User: The target is RelE from Listeria, the toxin of a toxin-antitoxin addiction module.
Its sequence: MKFELTREFIYVDEFDRSAQKYGFTSRDYFHIEQLLLSDPKKGTVLQFANGLRKLRYAPIRFKSGKSGGFRIFYVDIESYNIVVMITLINKREADNLTDEELRYLGKFVVQLKQLYMNKEW
My starting minibinder, 82 residues long: MSSGISDSQAQANIRKLLRLLREYLIEKGITDPATQERYLDVIDILQEMIANGVKDPEAYIKREVPEEFRDFATEIIKRFLA

Computed backbone of the complex, before any changes:
């Protein structure tokens, strides 16, 4: 890529499974990446989850409506210029992640950060 | 199969199309969001073609892709299969 890349994106299996489940296409990935390339910190930081962030995303097909959409869970590891896409939920099928799920993801984020800090690129 | 960071083939294909689109937009200097949406419409068509295992991409592109985008679609598929 010769264009300005402020971040590289890494997708965990859970994100891809959820994206496939909800019919996400290259269009969805493009728009989500554009949002995060413009501002990797756009998502709200979740307390006690080690930097896990929540971004609201509504596919263009929902632009005229105010209901529906998704919550994208990701972490911005700025020191390595990477954004790790962890999971997503459909707002209408789940209210929020539970405290237990958030705690689990917070621990997972710590493990991810340690893995990337120890890896040779 | 495995936990943690890994790819499925279906989503790997989607991400490859995304990368090829970004490269093309950069090469052509296409920055206007409305124009980019028209290219994304074509990418949606190509993603469906690949997902359905279409055996004759050239015929599919002639049928489904507007004439002004057929060279783009052909180039993307050529790069995707390379």
């Amino acid at each position: 890529m010769k264009f300005e890349l402020t971040r590289e994106f890494i997708y965990v299996d859970e994100f891809d499974r959820s994206a496939q489940k909800y019919g996400f296409t290259s269009r969805d990935y493009f728009h989500i990446e554009q949002l995060l390339l413009s501002d990797p910190k756009k998502g709200t930081v979740l307390q006690f989850a080690n930097g896990l962030r929540k971004l609201r995303y509504a596919p263009i097909r929902f632009k005229s409506g105010k209901s529906g959409g998704f919550r994208i869970f990701y972490v911005d590891i700025e020191s390595y210029n990477i954004v790790v896409m962890i999971t997503l939920i459909n707002k209408r099928e789940a209210d929020n992640l539970t405290d237990e799920e958030l705690r689990y993801l917070g621990k997972f984020v710590v493990q991810l950060k340690q893995l990337y800090m120890n890896k040779e690129w | 199969m495995s936990s943690g960071i890994s790819d499925s083939q279906a989503q790997a294909n989607i991400r490859k199309l995304l990368r090829l689109l970004r490269e093309y937009l950069i090469e052509k200097g296409i920055t206007d969001p409305a124009t980019q949406e028209r290219y994304l419409d074509v990418i949606d068509i190509l993603q469906e073609m690949i997902a359905n295992g279409v055996k004759d991409p050239e015929a599919y592109i002639k049928r489904e892709v507007p004439e002004e985008f057929r060279d783009f679609a052909t180039e993307i598929i050529k790069r995707f299969l390379a």
Where do they meet?

Expert: The structures and binding effects here are all computed, with none measured in a laboratory. The site is mostly helical. Binder helix 1 lies across the target's aromatic Y29 and F30, with salt bridges to the acidic D16 and E33. Binder helix 2 gathers three acidic side chains around target R27.

User: For the first trial, is I5S with I14H neutral as far as binding goes?

Expert: Yes, it is predicted to be neutral. Binder position 5, in a loop, has no lasting target contact either way. In helix 1, H14 rests against target S26 and Y29 and hydrogen-bonds to S26, much as isoleucine does through a backbone bond. The pose shifts, but the parent sequence, meaning the best design so far, stays unchanged.

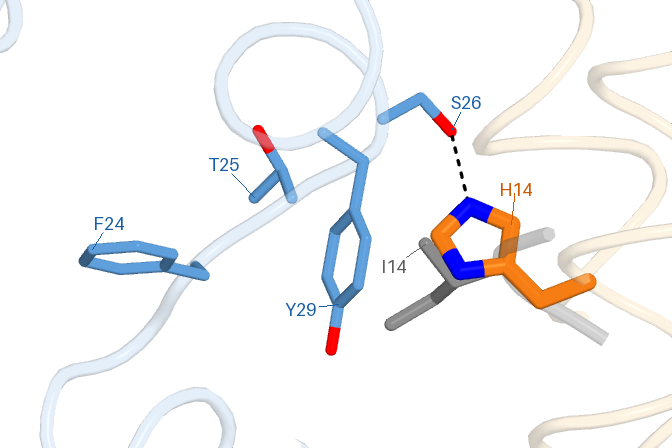
I14H beside target F24, T25, S26 and Y29, with the old side chain gray, the new one orange and target residues blue. Dashes in these pictures mark polar contacts in a single prediction; the text counts only contacts that most of the models share.

User: Should Q11M go into the affinity-maturation round?

Expert: Optional; predicted binding seems unaffected. Binder Q11, in helix 1, touches target D16 and hydrogen-bonds to Y29. Methionine gives up that bond but lies against both residues, which may be an even trade. The parent sequence keeps Q11.

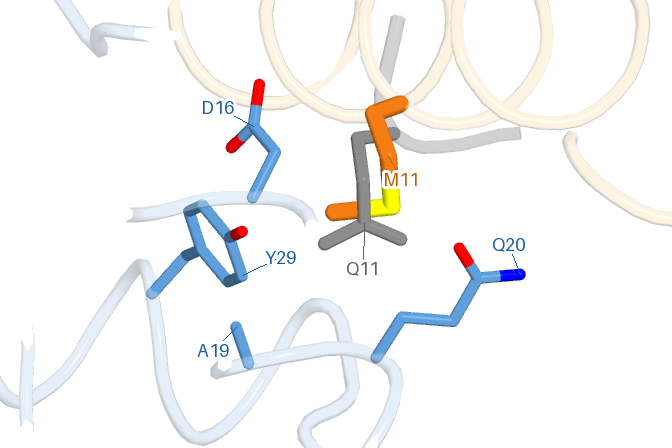
Q11M with target D16, A19, Q20 and Y29.

User: Explain how E37D with L40Q changes binding.

Expert: It sharply erodes predicted binding. In binder helix 2, E37 forms a salt bridge with target R27 and a hydrogen bond to H31, while L40 nestles against target R27 and F30. The mutant cannot be placed reliably, so its contacts are unknown. The shorter acid, the polar replacement for leucine, or both could be responsible. Neither is kept.

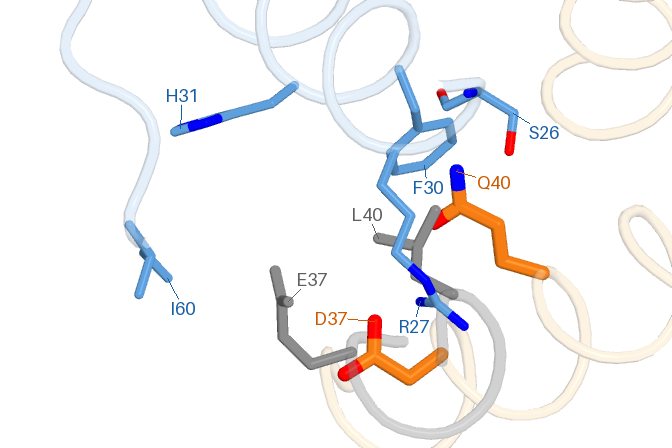
L40Q and E37D with target S26, R27, F30, H31 and I60.

User: I'm worried S6H might wreck binding. Should I be?

Expert: No, it is predicted to leave binding alone. Neither serine nor histidine makes steady contact with the target from this binder loop, which probably explains the indifference. The parent sequence keeps S6.

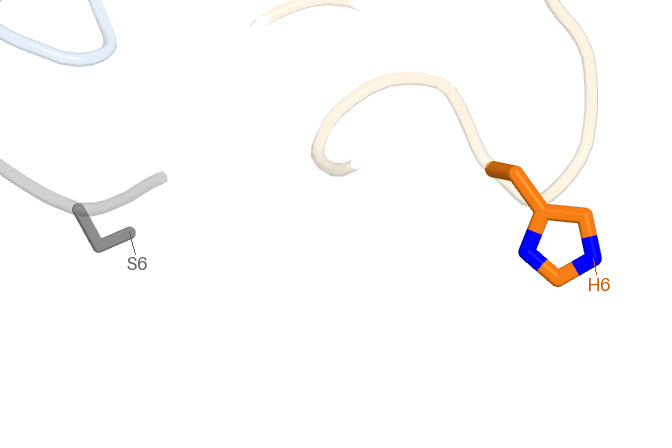
S6H, with the old binder laid onto the new pose and no target residue close enough to draw.

User: Does D7F reduce the binder's affinity for the target?

Expert: No, predicted affinity increases. Binder D7, early in helix 1, has no steady partner, whereas phenylalanine settles against target D16, R17 and Q20 as the pose shifts. The ring plausibly covers the hydrocarbon portions of those polar side chains, and removing a negative charge near target D16 may also help. D7F joins the parent sequence.

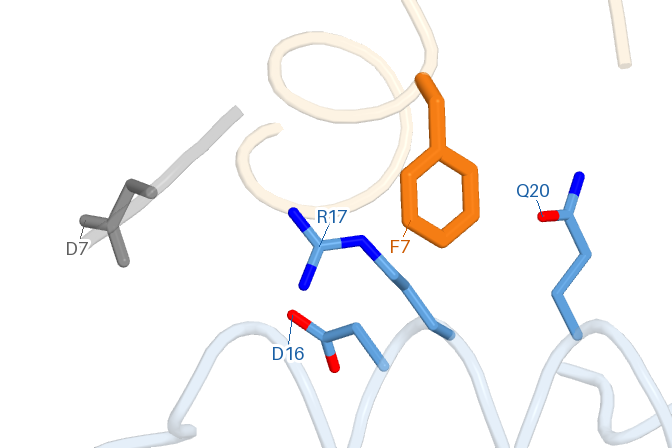
D7F with target D16, R17 and Q20, the old binder laid onto the new pose.

User: Is L40Q on its own a neutral change?

Expert: No, it is predicted to be highly detrimental. Binder L40 sits against target R27 and F30, and with glutamine there, no trustworthy pose emerges. An amide probably pays too much to shed its water in this spot. This mutation could by itself account for the earlier double mutant's loss, though E37D alone remains untested. L40 stays.

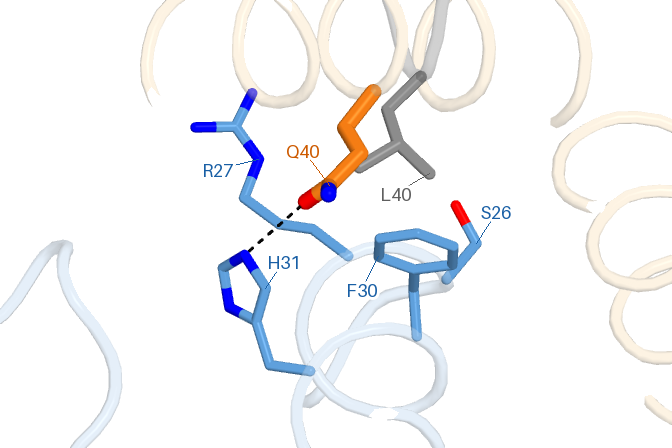
L40Q with target S26, R27, F30 and H31.

User: Should Q11M and L81Y go into affinity maturation together?

Expert: Optional; modelled binding is about the same. Binder M11 again swaps the hydrogen bond to target Y29 for packing, and binder F7 loses touch with target R17. Position 81, in binder helix 4, has no stable target contact as leucine or tyrosine. Neither mutation is carried forward.

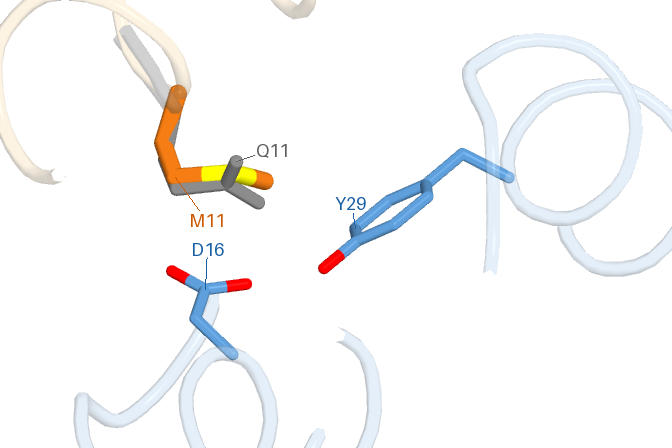
Q11M with target D16 and Y29.

User: Briefly, how does F7Y change binding?

Expert: It weakens predicted binding. Binder F7 touches target D16, R17 and Q20, but tyrosine keeps only Q20. The sole chemical difference is a hydroxyl, whose bulk or need for water may stop the ring from seating as before. The parent sequence retains F7.

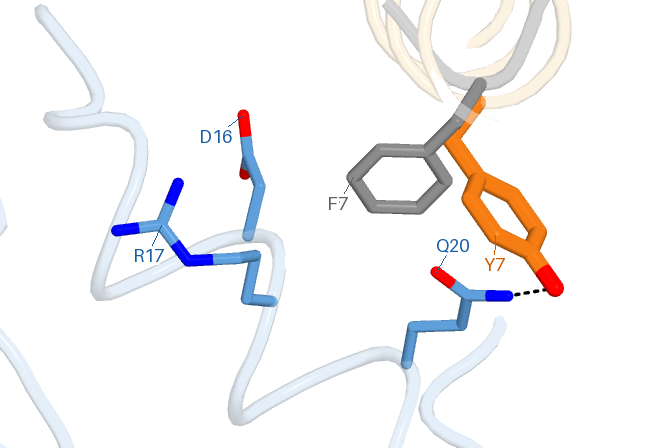
F7Y with target D16, R17 and Q20.

User: Should I worry that R22T might wreck binding?

Expert: Binding is predicted to worsen, so yes, there is a cost. From helix 1, binder R22 reaches target L5, F30, E33 and L37, with a salt bridge to E33 and a hydrogen bond to the F30 backbone. Threonine loses both bonds and only grazes target L5, F30, Q34 and L37. It is probably too short for this patch, and its branched shape is less suited to a helix. R22 stays.

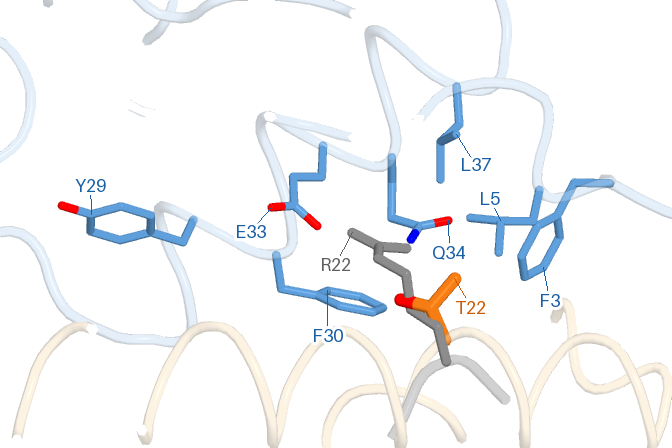
R22T with target F3, L5, F30, E33, Q34 and L37.

User: Does I14S with R22F reduce affinity?

Expert: No, computed affinity seems steady. Binder S14 gives up isoleucine's contact with target S26. Binder F22 loses arginine's polar bonds but spreads over target F3, L5, F30, E33, Q34 and L37. Elsewhere, binder R19 gains contacts while F7 and Q11 lose some.

Set beside the threonine result, this suggests that size may matter more than charge at position 22, although the two mutations could be offsetting each other. Neither is kept.

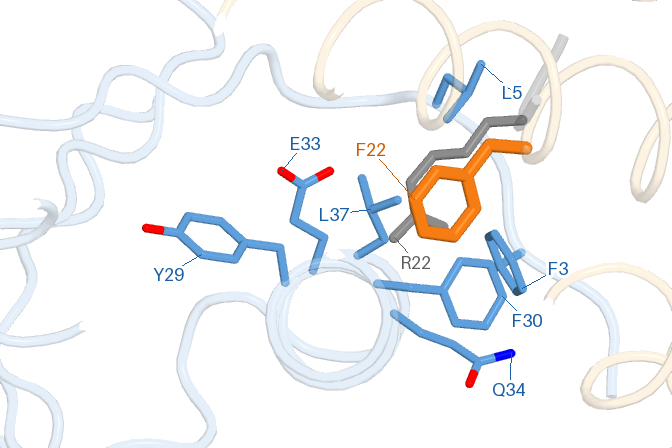
R22F with target F3, L5, F30, E33, Q34 and L37.

User: Is L40F neutral as far as binding goes?

Expert: No, the prediction is a large loss. Phenylalanine keeps leucine's contacts with target R27 and F30 and adds H31, but binder R22 and E37 lose backbone hydrogen bonds with target F30 and R27, respectively. Those contacts alone don't explain so large a drop; perhaps the ring crowds a space that fits leucine. L40 remains.

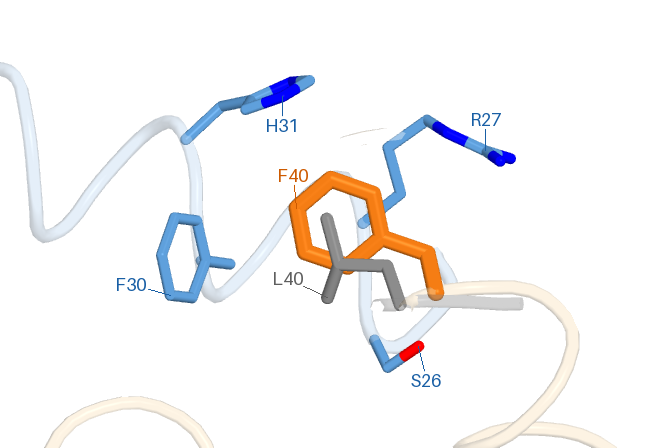
L40F with target S26, R27, F30 and H31.

User: Should I14K with L18A go into the affinity-maturation round?

Expert: Yes; the pair is predicted to boost binding greatly. In the parent sequence, I14 touches only target S26. Lysine stretches along target T25, S26 and Y29, hydrogen-bonds to the F24 backbone and gains a backbone hydrogen bond with S26. One helical turn away, binder A18 keeps leucine's contacts with target Y29 and F30.

The pose shifts, bringing binder Q11 to target A19 and Q20, while binder R22 and E37 shed some contacts. The small alanine may let helix 1 reseat as lysine's long chain reaches a backbone carbonyl, but this trial cannot divide the credit. Both enter the parent sequence alongside D7F.

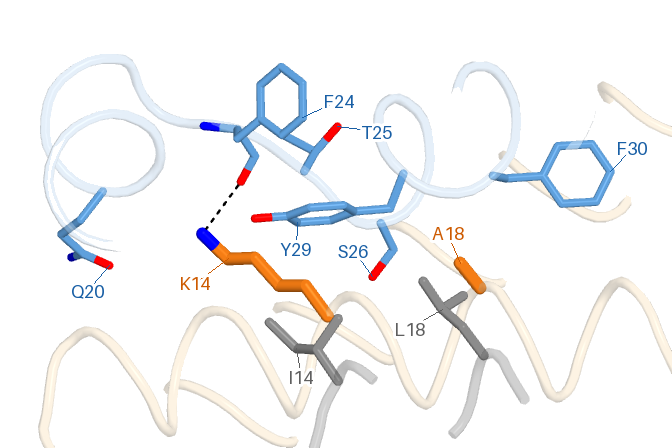
I14K and L18A with target Q20, F24, T25, S26, Y29 and F30.

User: What does F7L do to binding?

Expert: It leaves predicted binding as is. Leucine meets the same target residues as phenylalanine: D16, R17 and Q20. Given the poorer results with aspartate and tyrosine, this position appears to favor a nonpolar side chain, aromatic or otherwise. The parent sequence keeps F7.

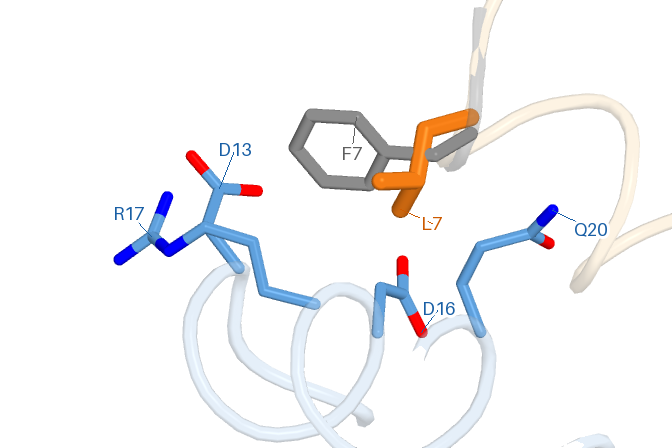
F7L with target D13, D16, R17 and Q20.

User: I'm worried R15F might hurt binding. Should I be?

Expert: Yes, binding is expected to worsen. Binder R15, in helix 1, leans on target Y11 and Y29 and forms a salt bridge with D16. Phenylalanine preserves both tyrosine contacts but cannot pair with the acid, and binder Q11 also loses its hydrogen bond to target Q20. The missing charge pair is a likely cause. R15 stays.

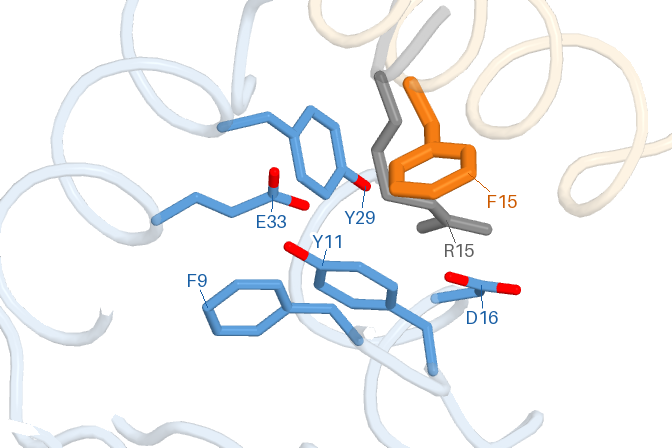
R15F with target F9, Y11, D16, Y29 and E33.

User: Does L25F lower affinity for the target?

Expert: No, predicted affinity holds steady. Both side chains touch target F30 from late in binder helix 1. The larger ring finds no additional partner, which may be why it adds nothing. L25 is retained.

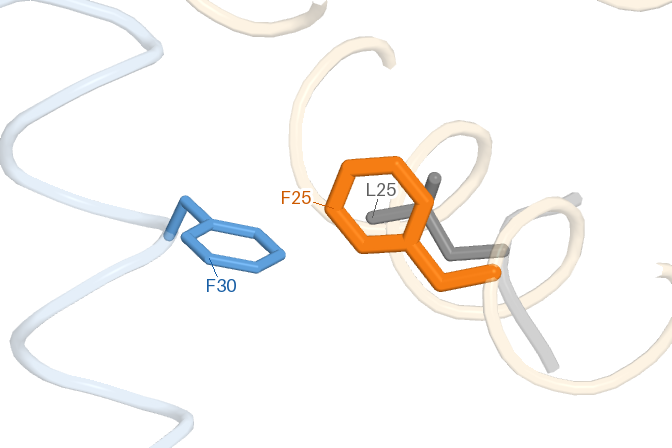
L25F with target F30.

User: Is Q11A a neutral change for binding?

Expert: Yes, it is computed to be neutral. Binder Q11 now touches target D16 and A19 and hydrogen-bonds to Q20 and Y29. Alanine keeps only the D16 contact, while binder L40 picks up target H31. Those hydrogen bonds apparently bring little net benefit, perhaps because water can replace them. The parent sequence is unchanged.

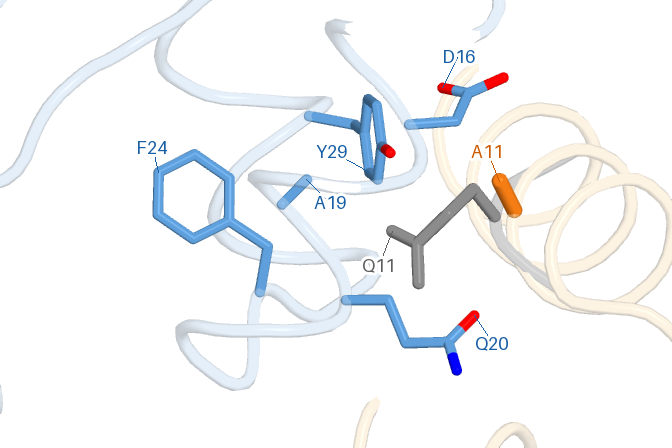
Q11A with target D16, A19, Q20, F24 and Y29.

User: Which design comes out best overall?

Expert: The one carrying D7F, I14K and L18A. It is predicted to bind far better than the starting design, and its interface is modelled with confidence.
Its sequence: MSSGISFSQAQANKRKLARLLREYLIEKGITDPATQERYLDVIDILQEMIANGVKDPEAYIKREVPEEFRDFATEIIKRFLA

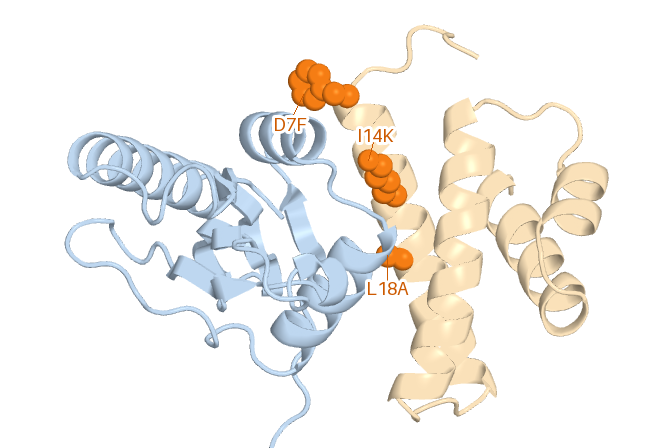
The whole final complex, with the target pale blue, the binder pale orange and side chains that differ from the start as orange spheres.

User: So what does this target want from a binder?

Expert: Along binder helix 1, the predictions favor phenylalanine or leucine at position 7 against target D16, R17 and Q20. They favor lysine at 14 together with alanine at 18, spanning the target from F24 to F30, and arginine at 15 to pair with target D16. Binder position 22 seems to need a long or large side chain that reaches target F30 and L37.

On binder helix 2, they strongly favor leucine at 40 against target R27 and F30, since both a polar and a bulkier replacement cost heavily. Binder E37, D41 and D44 form salt bridges with target R27, though no trial isolates their contributions. Binder positions 11 and 25 tolerate the mutations tried, as do 5, 6 and 81 outside the interface.

The predictions argue against aspartate or tyrosine at binder position 7, trading the charge at 15 for phenylalanine, shortening 22 to threonine and, above all, placing glutamine or phenylalanine at 40.